Student: The target is adenylate kinase from the Parcubacteria group.

Target sequence: MEMGTQRLKPKKSSVVLFVGPPLVGKDEMVKHLSDVMTRDDVKGTVRHVSLESVLRWSPDPLVEKCLGEHLPVPQEVVTAIMAGEINMSIGSGVYLTAINGYPRTLEQAENLIAMLQEHKILYPVCVHMAGTYDLLTKRLQKHLSSKKNAVAVFDEVMSRWDEYRVACETMIPYLRKRTRFVEVNPEPPEERKQKPISVFAEMWALMGHHVTELSYSA

Starting binder: MDEDEFYFLFNIFLVILLIIYQRNAEDEDEEEVKKKVEKAAKEGYELIEKGKFKEVIELIKKLER

The predicted pose of the binder on its target:
Amino acid sequence: MEMGTQRLKPKKSSVVLFVGPPLVGKDEMVKHLSDVMTRDDVKGTVRHVSLESVLRWSPDPLVEKCLGEHLPVPQEVVTAIMAGEINMSIGSGVYLTAINGYPRTLEQAENLIAMLQEHKILYPVCVHMAGTYDLLTKRLQKHLSSKKNAVAVFDEVMSRWDEYRVACETMIPYLRKRTRFVEVNPEPPEERKQKPISVFAEMWALMGHHVTELSYSA
Amino acid sequence: MDEDEFYFLFNIFLVILLIIYQRNAEDEDEEEVKKKVEKAAKEGYELIEKGKFKEVIELIKKLER
Repeated sequence: MEMGTQRLKPKKSSVVLFVGPPLVGKDEMVKHLSDVMTRDDVKGTVRHVSLESVLRWSPDPLVEKCLGEHLPVPQEVVTAIMAGEINMSIGSGVYLTAINGYPRTLEQAENLIAMLQEHKILYPVCVHMAGTYDLLTKRLQKHLSSKKNAVAVFDEVMSRWDEYRVACETMIPYLRKRTRFVEVNPEPPEERKQKPISVFAEMWALMGHHVTELSYSA
Repeated sequence: MDEDEFYFLFNIFLVILLIIYQRNAEDEDEEEVKKKVEKAAKEGYELIEKGKFKEVIELIKKLER
């Protein structure tokens, strides 16, 4: 029996998670990643599954009510909607599913990892964009200057920051052990600034690989 | 290119390399994939530092063949 050669080996959809506080630059990083992966003959369709977009366009009356009243959407509703979107993206066979803004809690992360395991994705890539409170406050002023409802926006941003603080002690350590975890510092402190090549070497070593082809500049 | 822009672009490139590694390591010789990725990381570092972004794209395409 003869079937198409390389077409008989369907590739799994890969998954990358983007986690971090508000205003850290997750949307920009996903946009650049998607542009590279889909530009001119670089293979693949990147499906951006953003919690913000998914909720904004959700037909669910409860979600519409919560958003209209500036109230948080219940966690179980968020989980169900995101699970559906992520399952659909993976099941469609896209090259990469890029999940942005979810998970945000330990429970959501546990549910996501279990779901990915059912798709036989045991170690998705997780990009933790580690932002500080100082970075948040610096960017928040600029962010608010363009908003009609600045008070509501401020409250939402600070609520997401508080959630991130909790995640740093719960969800982030969990993901570090369950994913191919990469930490990106969008504005490293002077005392922590590292050359980009040394960041790669550290990441590679944490994944258990010896990095013999890389060197630090003298 | 300023240092912050370089840092950001190289991190994006590293994420792409991790995705390629994830996709290929189970289907191919893992040691061969590791060597290709390590070589690409070194080459990509130099290309990004010099602003040769078209060459970075070509490097990524080569890895995906």

Tutor: Every structure and binding outcome we discuss is a computational prediction, not a measurement.

Student: Do the binder mutations E3Q, L18I, R23L and I60W improve affinity?

Tutor: No, predicted affinity drops. In the binder's first helix, E3 forms a salt bridge with target K193, L18 packs against target V125, V182, M203 and M207, and R23 hydrogen-bonds to target K12, S14 and Y95. I60, in the third helix, only grazes the target. The variant has no reliable placement, and no single mutation can be blamed.

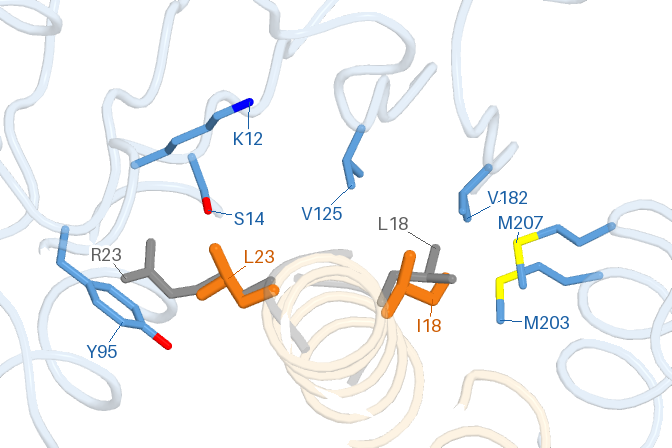
R23L and L18I laid onto the earlier pose near target S14, Y95, V125 and M203, with old side chains gray, new ones orange and target residues blue. Here and below, any dashes link polar atoms that lie close in one sampled model; a bond that most other predictions lack is treated as absent in the text.

Student: Could N11E, A41M, Y45F and I57S boost binding?

Tutor: No, predicted binding stays about level. The original residues touch target V184, F200, P196 and V36, respectively. The variant's pose is uncertain, so contacts cannot explain the tie.

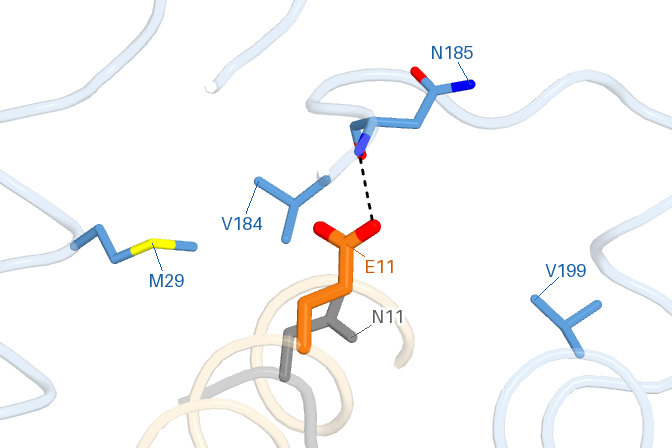
N11E beside target M29, V184, N185 and V199.

Student: With Q22M, would binding suffer?

Tutor: Yes, it is predicted to suffer. Binder Q22 hydrogen-bonds to the backbone of target Y123. Methionine lacks that amide group, a plausible cause, though its own placement is unresolved.

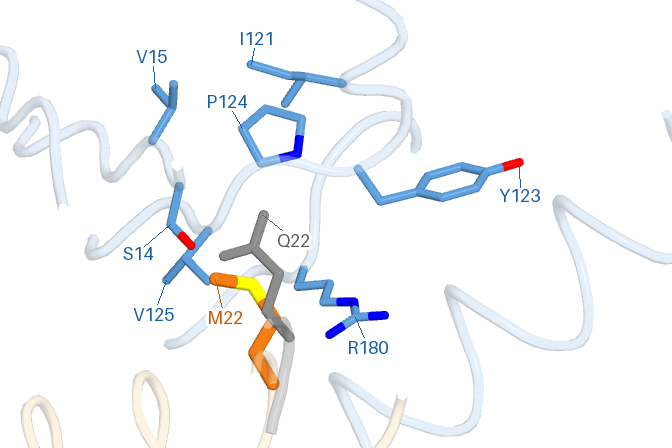
Q22M near target Y123, V125 and R180.

Student: Can the F6A variant out-bind the incumbent, still our starting design?

Tutor: No, the prediction is roughly a tie. Neither residue at this first-helix position holds a steady target contact, which suggests the ring contributes little here.

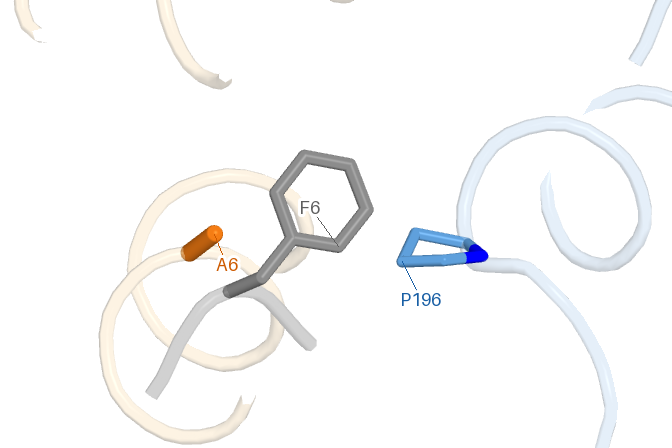
F6A near target P196.

Student: What would you anticipate from L14M, Y21F, R23K and I57L?

Tutor: A predicted decline. Binder L14 rests on target M203, Y21 on target R180 and W204, and I57 on target V36. Lysine keeps R23's charge but offers fewer hydrogen-bonding options. That might matter, but with four mutations and no dependable pose, the cause stays open.

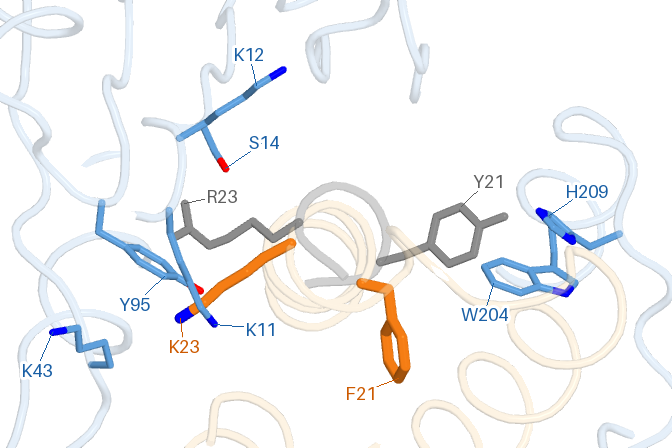
R23K and Y21F laid onto the earlier pose near target K12, S14, Y95 and W204.

Student: Does F10Y improve affinity?

Tutor: No, computed affinity is steady. Binder F10 has no lasting contact, and tyrosine merely brushes target I197. Elsewhere, binder I19 gains target V16 and binder Q22 gains target R180, without evident benefit.

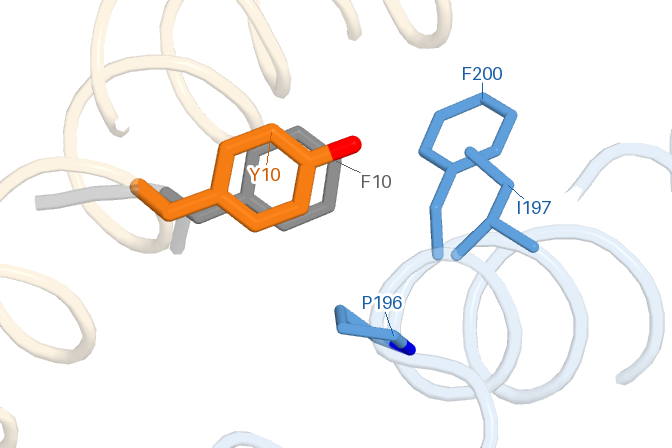
F10Y near target P196, I197 and F200.

Student: Could I16F boost binding?

Tutor: No, it likely reduces binding in the prediction. Binder I16, midway along the first helix, nestles against target L33, V36 and M37. Phenylalanine is also hydrophobic but may be too bulky for that patch; no trustworthy pose shows how it sits.

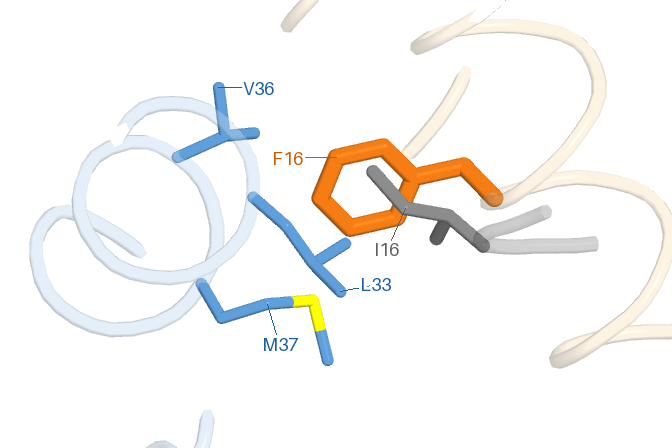
I16F beside target L33, V36 and M37.

Student: Would binding suffer with R23A?

Tutor: Yes, modelled binding suffers, and the pose becomes uncertain. Alanine cannot make arginine's hydrogen bonds to target S14 and the backbones of K12 and Y95. These seem to outweigh any repulsion from target K11, which fits the earlier declines involving leucine and lysine here.

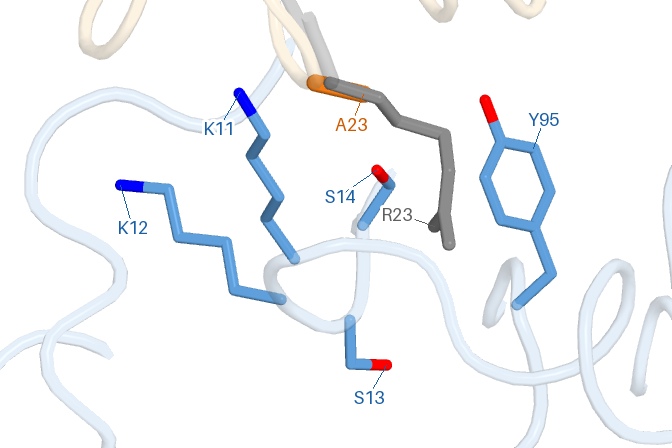
R23A near target K11, K12, S14 and Y95.

Student: Can I57A out-bind the incumbent?

Tutor: No, it roughly ties in the prediction. Binder I57 leans on target V36 from the third helix. Shortening it appears tolerable, although alanine's contacts cannot be established.

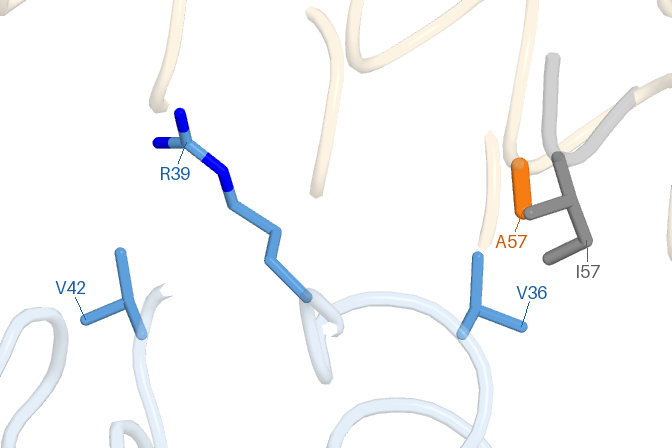
I57A near target V36, R39 and V42.

Student: What do you anticipate from I19A, E26D, E30R and E64D?

Tutor: A predicted decline, without a reliable pose. Binder I19 packs against target L33 and L96, E64 hydrogen-bonds to target Y95, and E26 and E30 only skim target K12 and H209. Losing I19's hydrophobic bulk is a reasonable suspect, but this round does not isolate it.

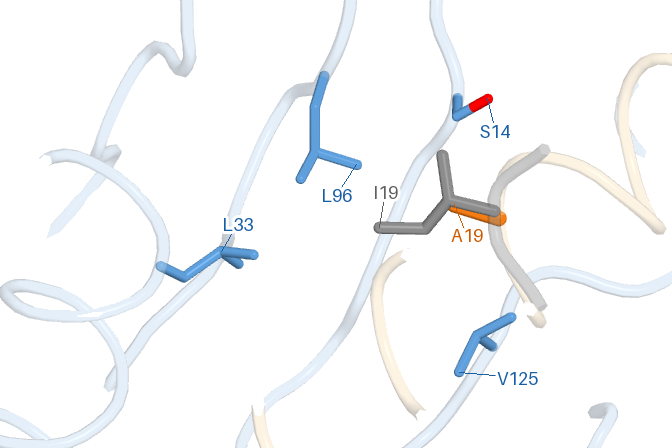
I19A near target L33, L96 and V125.

Student: Does E64W improve affinity?

Tutor: No, predicted affinity drops. At the end of the binder's third helix, a large, rigid ring replaces the glutamate bonded to target Y95. It may fit poorly, though the pose is too uncertain to tell.

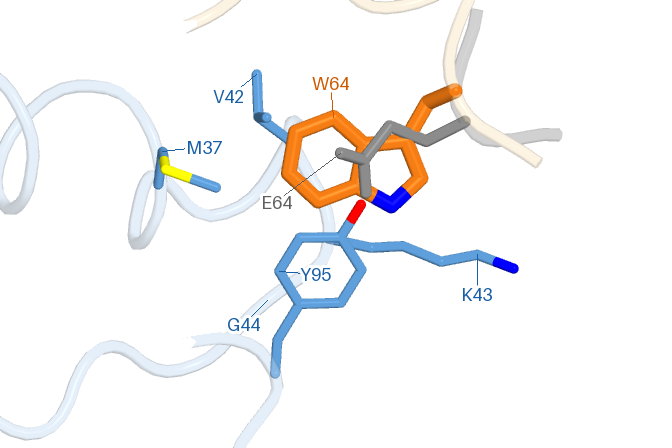
E64W near target M37, V42 and Y95.

Student: Could F8Y boost binding?

Tutor: No, predicted binding stays level. Both rings lie against target E28, M29 and H32. Tyrosine adds hydrogen bonds to that histidine and the backbones of the other two, perhaps only repaying the cost of stripping water from its hydroxyl.

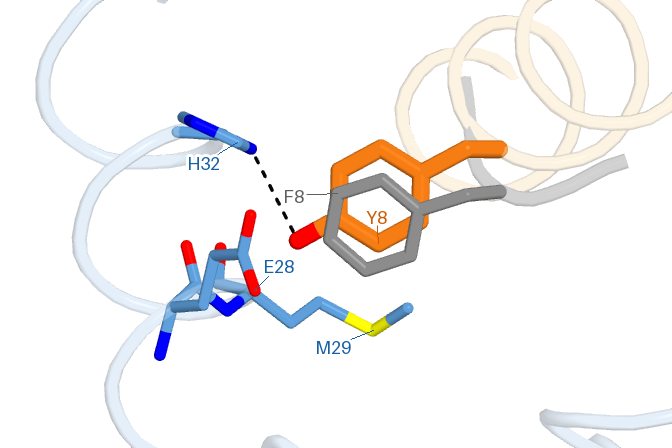
F8Y against target E28, M29 and H32.

Student: If E64M were made, would binding suffer?

Tutor: No, predicted binding actually improves greatly, and this becomes the incumbent. The hydrogen bond to target Y95 gives way to packing against target M37 and Y95. Given tryptophan's decline, I infer that this spot suits a slender, flexible hydrophobic chain. Other contacts rearrange too: binder I19 trades target L33 for V16, and binder Y21 leaves target W204.

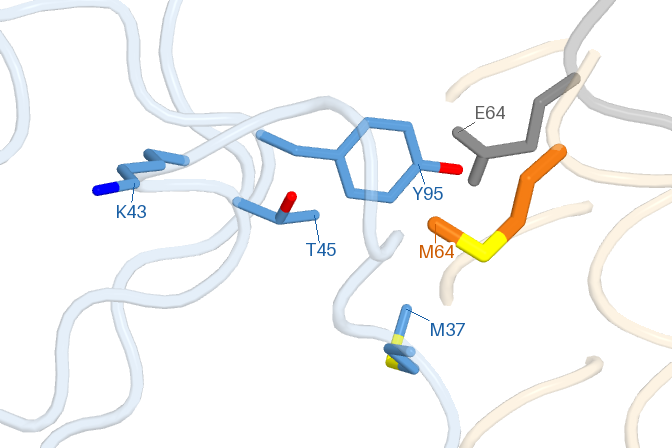
E64M beside target M37 and Y95.

Student: Can adding Y21F out-bind this incumbent?

Tutor: No, it is predicted to fall short. The mutation removes a hydroxyl from the binder's first helix, but neither ring has a steady target contact here, so contacts leave the decline unexplained.

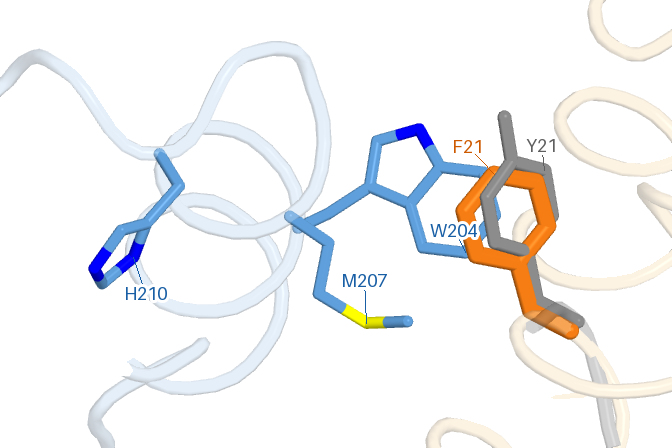
Y21F near target W204, M207 and H210.

Student: What would you anticipate from K34R?

Tutor: A predicted improvement, which we carry forward alongside M64. In the binder's second helix, lysine only grazes target W204, whereas arginine packs against it. Its flat, positively charged group plausibly suits the aromatic ring.

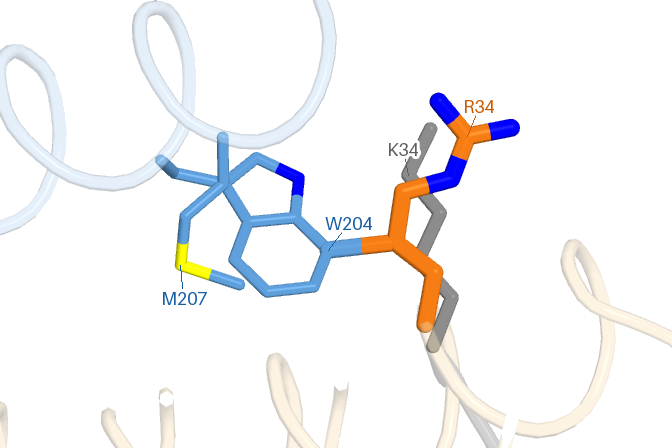
K34R near target W204 and M207.

Student: Do L9Y, N11S, I12V and A41V improve affinity?

Tutor: Yes, predicted affinity improves, and all four join the incumbent. Binder Y9 reaches target H32, where leucine had no steady contact. The smaller S11 trades packing on target V184 for light contact with it, M29 and V199. Binder V12 retains target M29, H32 and L33, while V41 retains target F200. The new aromatic contact may help, but the credit belongs to the set.

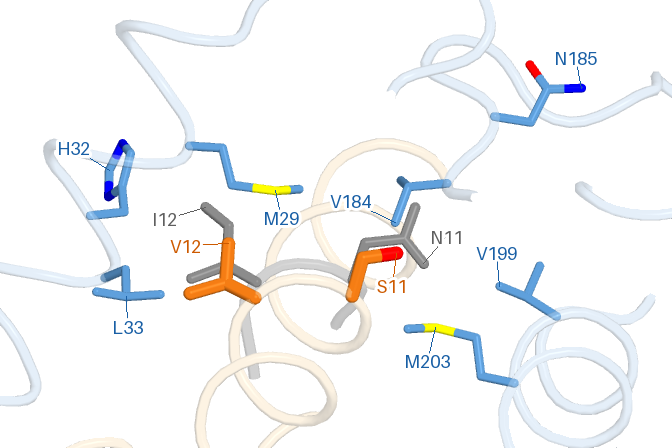
I12V and N11S near target M29, H32, L33 and V184.

Student: Could V37A boost binding?

Tutor: No, it likely reduces binding in the prediction. This second-helix valine only brushes target M207, while alanine packs on target F200 in a shifted pose. Despite some new contacts, binder Y7 loses packing on target N185, I19 loses target V125, and Q22 loses a hydrogen bond to target R180. Valine may help keep the helices seated.

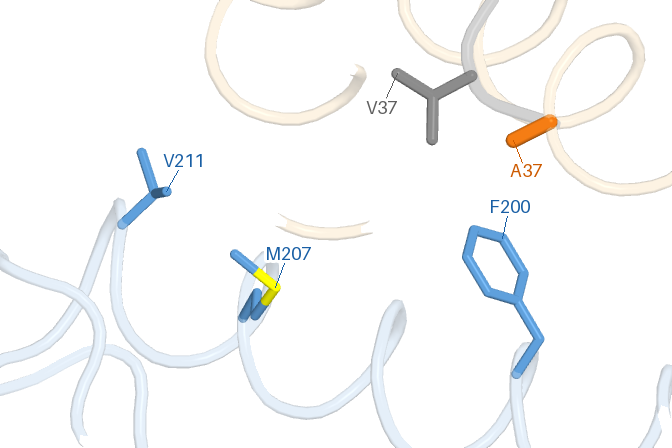
V37A near target F200, M207 and V211.

Student: Would binding suffer with E3M, F10Y, L18Q and I19F?

Tutor: Yes, predicted binding suffers severely, and the binder takes a different pose. Position 3 loses target K193, position 10 still has no steady contact, and position 18 loses target V125, V182 and M207. Position 19 leaves target V16, L96 and V125 for L144, S145, S146 and A150. Polar glutamine and bulky phenylalanine may disrupt the hydrophobic center, though neither is tested alone.

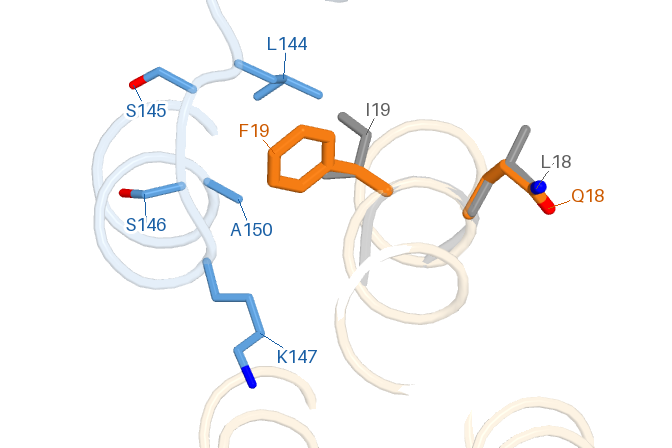
I19F and L18Q, with the old binder laid onto the new pose, near target L144, S145, S146 and A150.

Student: Which design is best overall?

Tutor: The one carrying L9Y, N11S, I12V, K34R, A41V and E64M. It is predicted to bind far better than the start, with a confidently modelled interface.

Final binder: MDEDEFYFYFSVFLVILLIIYQRNAEDEDEEEVRKKVEKAVKEGYELIEKGKFKEVIELIKKLMR

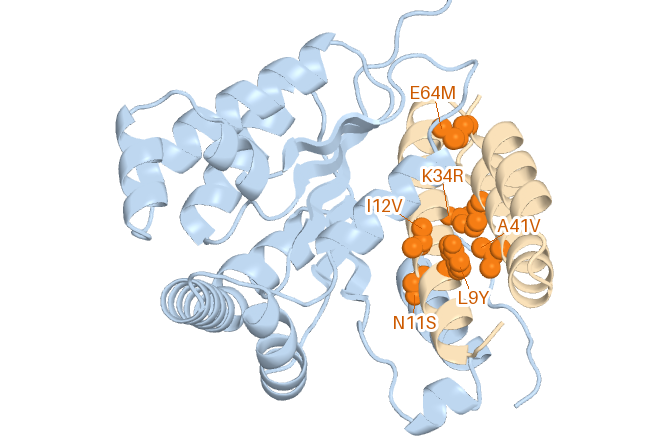
The final complex, with the target pale blue, the binder pale orange and side chains that differ from the start as orange spheres.

Student: What does this target want from a binder?

Tutor: The predictions favor a first helix with a mostly aliphatic face. Binder V12 and I16 cover the target helix bearing L33, while V15, L18 and I19 meet target strand residues including L96, V125 and V127. Aromatics at binder positions 8 and 9 flank target H32.

Polar anchors complete that helix: binder Q22 bonds to the backbone of target Y123 and to R180, and binder R23 to target S14 and the backbone of Y95. The largest predicted gain comes from flexible methionine at binder position 64, against target M37 and Y95. Arginine is favored at binder position 34, although in the final model it bonds to the backbone of target H210 instead of packing on W204.

The predictions argue against phenylalanine at binder position 16, tryptophan at 64, shrinking V37, and removing the polar groups of Y21, Q22 or R23. Changes to L18 and I19 look risky too, though that evidence comes only from combined mutations.